# Editing a minibinder against a Lachnospiraceae HPt domain

The target is an HPt domain-containing protein from Lachnospiraceae, possibly just one domain of it. The site is a mostly helical surface of methionines, leucines and glycines, bordered by charged residues.

Target sequence: MSMVDELKELGANVDEAMQRFMNNAALYEKMLKKLPNMMKGKQVMEAIETGNIDGAIEIAHTLKGVLGNLSITPLYEAYTDIVALLRQNDMEKAKSILENSFPVEEKVAACIEKYQ

Starting binder, 94 residues: DEFEERLDRFIEEMMELLDRVRDRNSEELRRAERVLLEILQELIRRYEETDDPEERDRIEDVLFLAFFFRYGLQDYRDNGDPSYLRFVREFFEQ

Binder helix 3 lays F64, F67 and F68 across a hydrophobic patch that includes target F21, L27, M31, M38 and L70, while binder Y71 covers target G65 and G68. Helix 2 meets target M22 and N24, and helix 4 runs past target E58, T62 and V66.

All structures and outcomes here are computed, with no experimental confirmation. Each candidate is made from the best design so far, called the template.

## L37→E/E60→D

L37→E/E60→D on the binder takes predicted binding down against the template. Binder position 37 loses its faint touch on target M22. The shorter D60 still reaches target K30 but drops the salt bridge, which may account for part of the cost. The template stays.

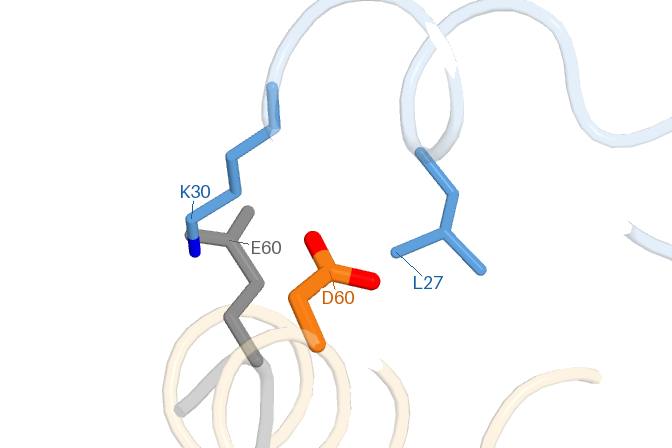
E60→D near target L27 and K30, with the old side chain gray, the new one orange and target residues blue. Each close-up shows one of several predicted models, with close polar atoms joined by dashes; the text follows the consensus of the predictions, so the two can differ.

## E48→V/E60→Q/L63→K

The predicted affinity of E48→V/E60→Q/L63→K comes out far behind the template, with no reliable placement of the binder. In the template, these positions hydrogen-bond to target N24, pair with target K30 and cover target L27, respectively. Disrupting all three is plausibly too much.

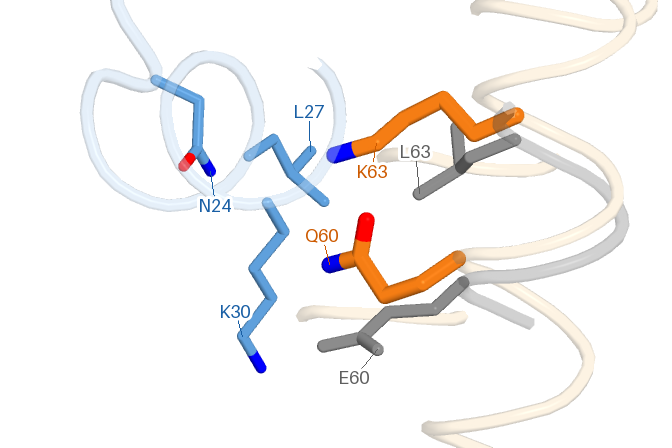
E60→Q/L63→K laid onto the template's pose, near target N24, L27 and K30.

## D75→S/Y84→M/F91→M

For D75→S/Y84→M/F91→M, computed affinity is maintained. Binder S75 lacks the hydrogen bond to target H61, and M91 leaves target M38. Binder M84 keeps target G65 while trading V66 for H61. These positions look tolerant, but the edits are not carried forward.

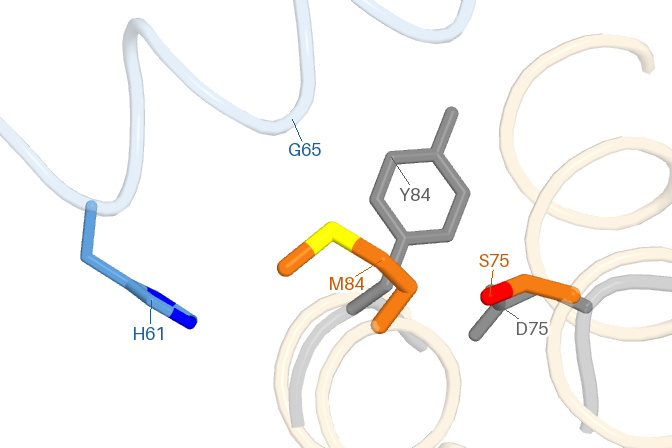
Y84→M/D75→S near target H61 and G65, with the old binder laid onto the new pose.

## E60→W/Y71→E

The modelled effect of E60→W/Y71→E is strongly unfavorable for binding, and the pose is uncertain. Tryptophan cannot form the salt bridge to target K30, and glutamate replaces a ring that lies over target R20, G65, G68 and N69. Either edit could be responsible.

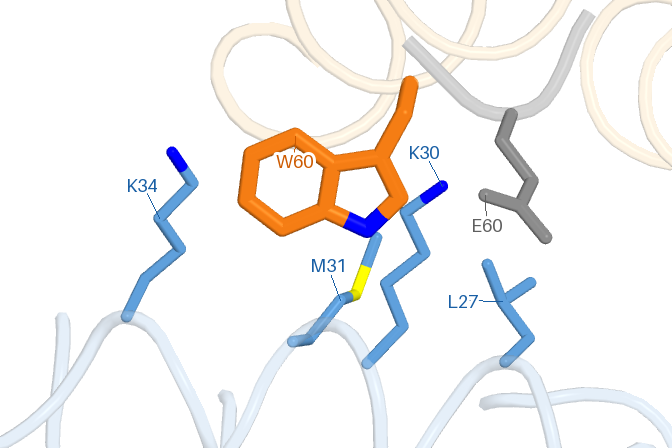
E60→W with target L27, K30, M31 and K34.

## Y47→M/D75→K

With Y47→M/D75→K, the binder's predicted hold is essentially unchanged. Binder M47 settles against target K30, which the tyrosine only grazes. Binder K75 gives up the hydrogen bond to target H61 and just brushes target Y76. That bond again seems dispensable, and the template stays.

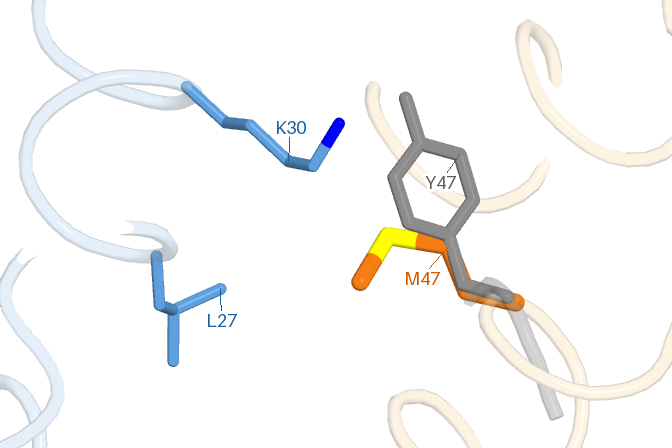
Y47→M near target L27 and K30, with the old binder laid onto the new pose.

## F67→G/F68→M

F67→G/F68→M sends predicted binding far down. Binder F67 covers target F21, M22, L27 and M31, and F68 covers target M38 and L70, whereas their replacements make only glancing contacts. Lost hydrophobic burial is the likely cause, and glycine may also weaken the helix.

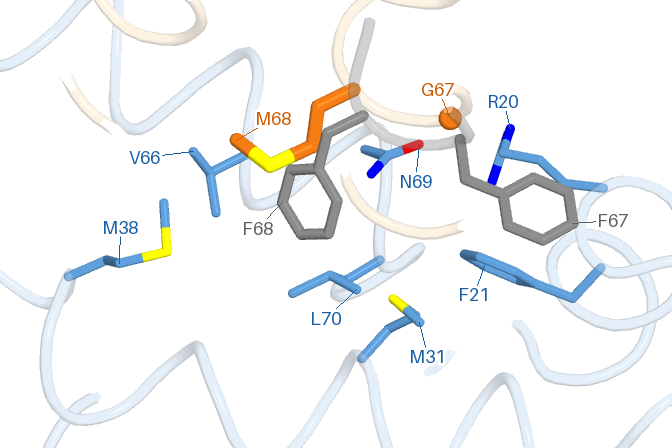
F67→G/F68→M with target residues including F21, M31, M38 and L70.

## E48→V/S83→A

Set against the template, the computed affinity of E48→V/S83→A falls far behind. Binder V48 cannot hydrogen-bond to target N24, and A83 leaves target E58 for a light touch on H61. Binder L40 also comes off target M22. The polar edge contacts may matter, though neither edit is isolated.

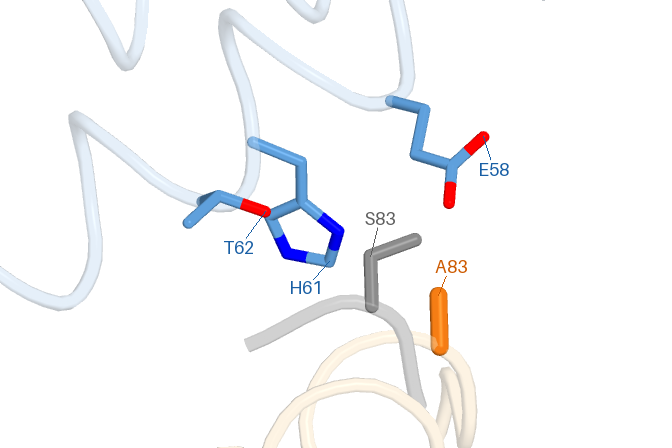
S83→A near target E58, H61 and T62.

## L40→K/F91→I

For L40→K/F91→I, predicted affinity worsens sharply, and no dependable complex emerges. In the template, L40 rests on target M22 and F91 on target M38. Since an earlier candidate loses the M38 contact without evident harm, a charge beside M22 is the likelier problem.

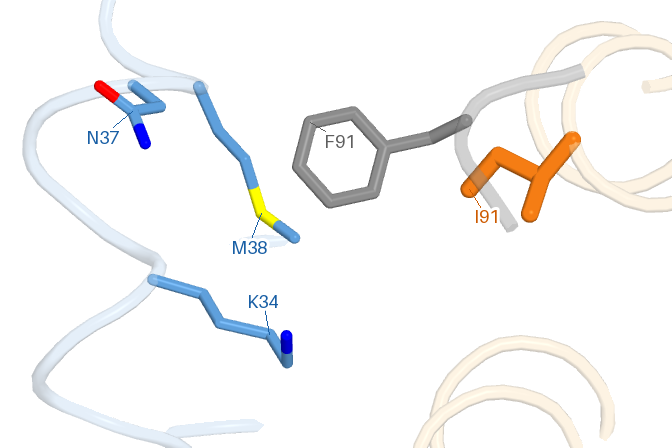
F91→I laid onto the template's pose, near target K34, N37 and M38.

## E48→D/F67→Y/F92→L

E48→D/F67→Y/F92→L has an unfavorable effect on modelled binding. Binder Y67 keeps the phenylalanine's hydrophobic partners, but brings a hydroxyl among them. Binder D48 loses the hydrogen bond to target N24, and L92 loses a marginal contact with target K34. The hydroxyl and the shortened acid are both suspects.

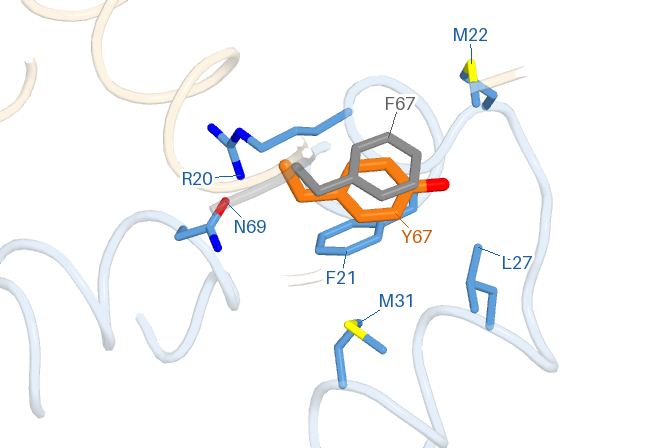
F67→Y among target residues including F21, M22, L27 and M31.

## F68→Q/Y71→Q/D81→H

With F68→Q/Y71→Q/D81→H, the predicted hold loosens and the pose shifts. Binder Q68 hydrogen-bonds to the backbone of target T62 and V66, and Q71 to target N69. Binder H81 touches target R87 without the aspartate's salt bridge. The new polar bonds apparently do not repay the lost aromatic packing and charge pair.

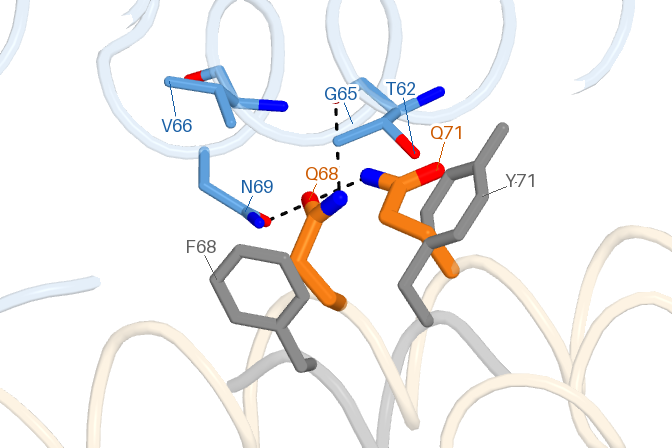
F68→Q/Y71→Q near target T62, G65, V66 and N69, with the old binder laid onto the new pose.

## L37→V/F67→Y

L37→V/F67→Y takes computed binding far down against the template, which is still the starting design. Binder V37 skims target M22 much as leucine does. Binder Y67 keeps target F21 and L27 but trades M22 and M31 for R20. Both Y67 candidates lose, suggesting that this patch dislikes the hydroxyl.

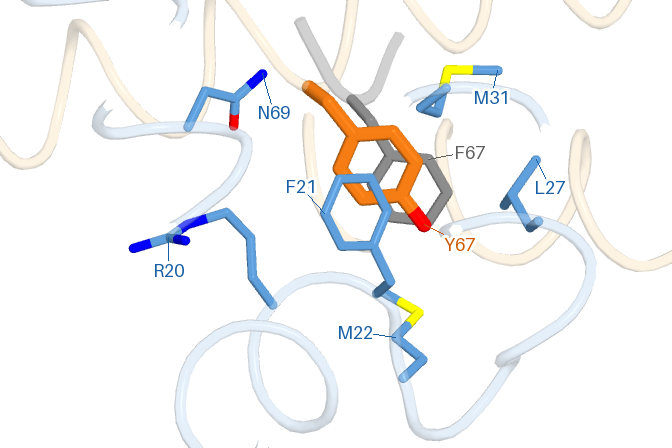
F67→Y with target residues including R20, F21, M22, L27 and M31.

## E49→G/S83→H/F91→A

The predicted affinity of E49→G/S83→H/F91→A comes out ahead, making this the new template. Where serine touches target E58, binder H83 leans on target H61 and hydrogen-bonds to the side chain and backbone of T62. Binder D81 and Y84 also gain hydrogen bonds to target H61.

Binder position 49 has no steady contact either way, and A91 gives up target M38. The polar network probably outweighs some lost packing, although H83 is not tested alone.

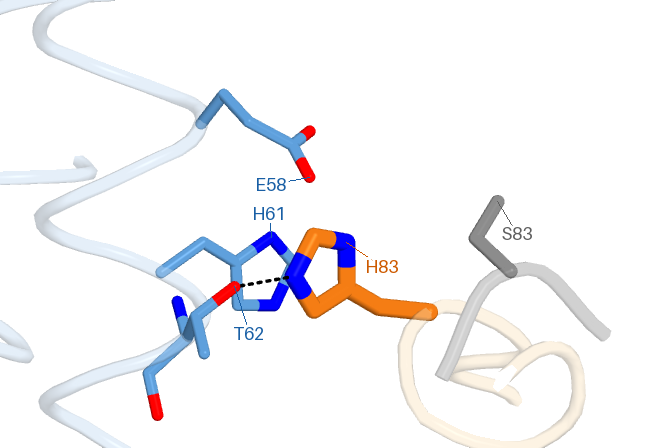
S83→H near target E58, H61 and T62, with the old binder laid onto the new pose.

## L40→V/I44→V/F64→L

For L40→V/I44→V/F64→L, expected affinity worsens greatly, so the edits are dropped. Both valines still reach target M22, but V44 loses target L27. Binder L64 keeps target M31 and K34 while losing M38 and L70, and binder H83 loses a hydrogen bond to target T62. The smaller side chains seem to underfill the interface.

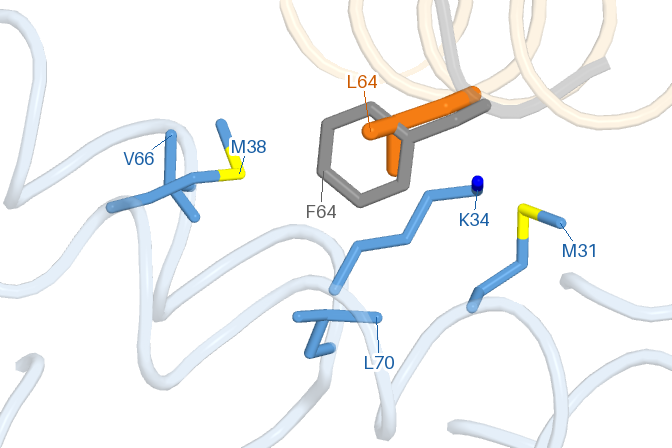
F64→L with target M31, K34, M38, V66 and L70.

## M15→L/F87→V

The computed effect of M15→L/F87→V is favorable for binding, and both edits join the template. Binder V87 sits against target T62, which F87 only grazes in the previous template, and binder F68 gains target N69. Valine may fit better beside H83. Position 15, in binder helix 1, makes no steady target contact, so any contribution is presumably indirect.

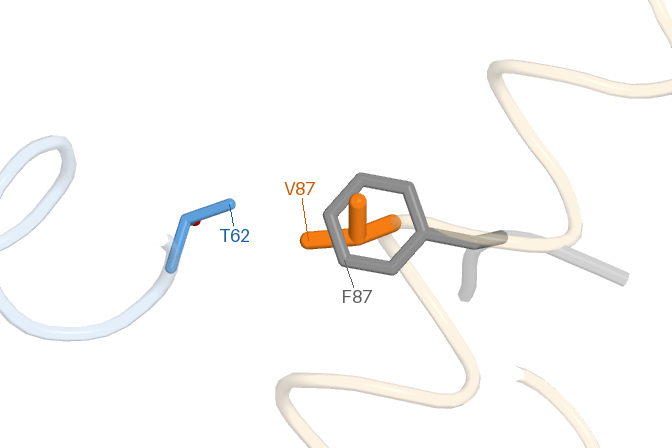
F87→V beside target T62.

## L18→I/D75→V/Y84→V

With L18→I/D75→V/Y84→V, the modelled hold is about the same, and the template stays. Binder positions 18 and 75 lack steady contacts before and after. Binder V84 loses the tyrosine's packing and backbone hydrogen bonds at target H61 and G65. New contacts elsewhere, with target M22 and R20, may compensate.

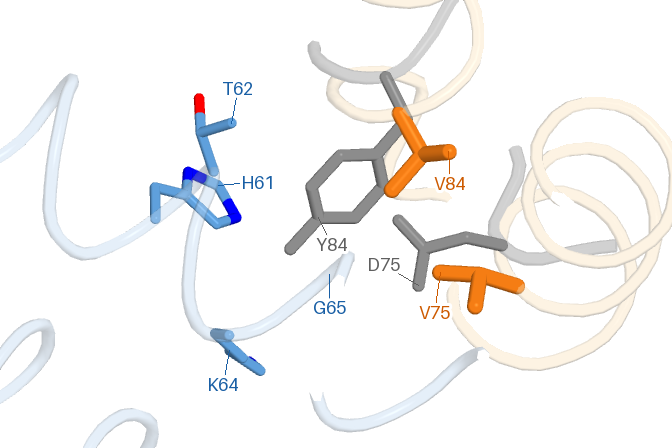
Y84→V/D75→V near target H61, T62, K64 and G65.

## E60→Q/Y84→R

E60→Q/Y84→R sends predicted binding far down, leaving no trustworthy pose. The edits remove a negative charge beside target K30 and add a positive one where tyrosine covers target H61 and G65. That may suit this lysine-bordered site poorly, and neither edit is kept.

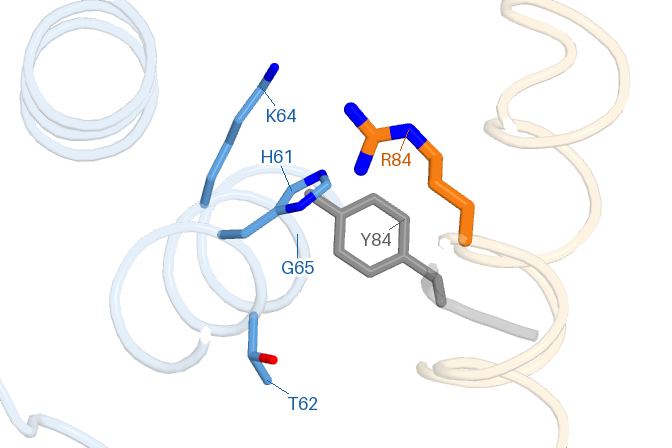
Y84→R laid onto the template's pose, near target H61, T62, K64 and G65.

## The final design: M15→L/E49→G/S83→H/F87→V/F91→A

The best design overall is: DEFEERLDRFIEEMLELLDRVRDRNSEELRRAERVLLEILQELIRRYEGTDDPEERDRIEDVLFLAFFFRYGLQDYRDNGDPHYLRVVREAFEQ

Its predicted binding is far better than that of the starting binder, and its interface is modelled with confidence.

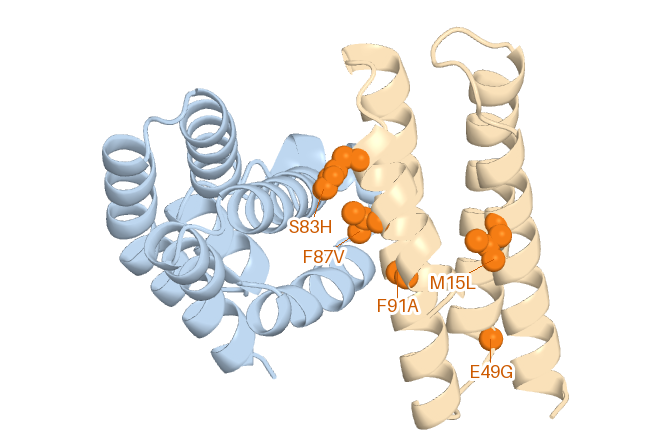
The final complex, with the target pale blue, the binder pale orange and side chains that differ from the start as orange spheres.

## What this target wants

Every candidate combines edits, so preferences at single positions are inferences.

The predictions favor an aromatic core on binder helix 3, with F64, F67 and F68 against the hydrophobic surface and Y71 over target G65 and G68, where glycines leave room for a flat ring. Binder L40, I44 and L63 add aliphatic support around target M22, L27 and M31.

On helix 4, they favor a hydrogen-bonding histidine at 83 and a compact valine at 87, around target H61 and T62. They also favor keeping binder E48 and E60, since every candidate that changes either falls behind. In the final model, binder D61 pairs with target K34, and binder R86 with target E58.

Binder positions 75, 84 and 91 tolerate several replacements. The predictions argue against shrinking the core or making it polar, even by a hydroxyl at 67, and against positive charge at binder positions 40, 63 or 84.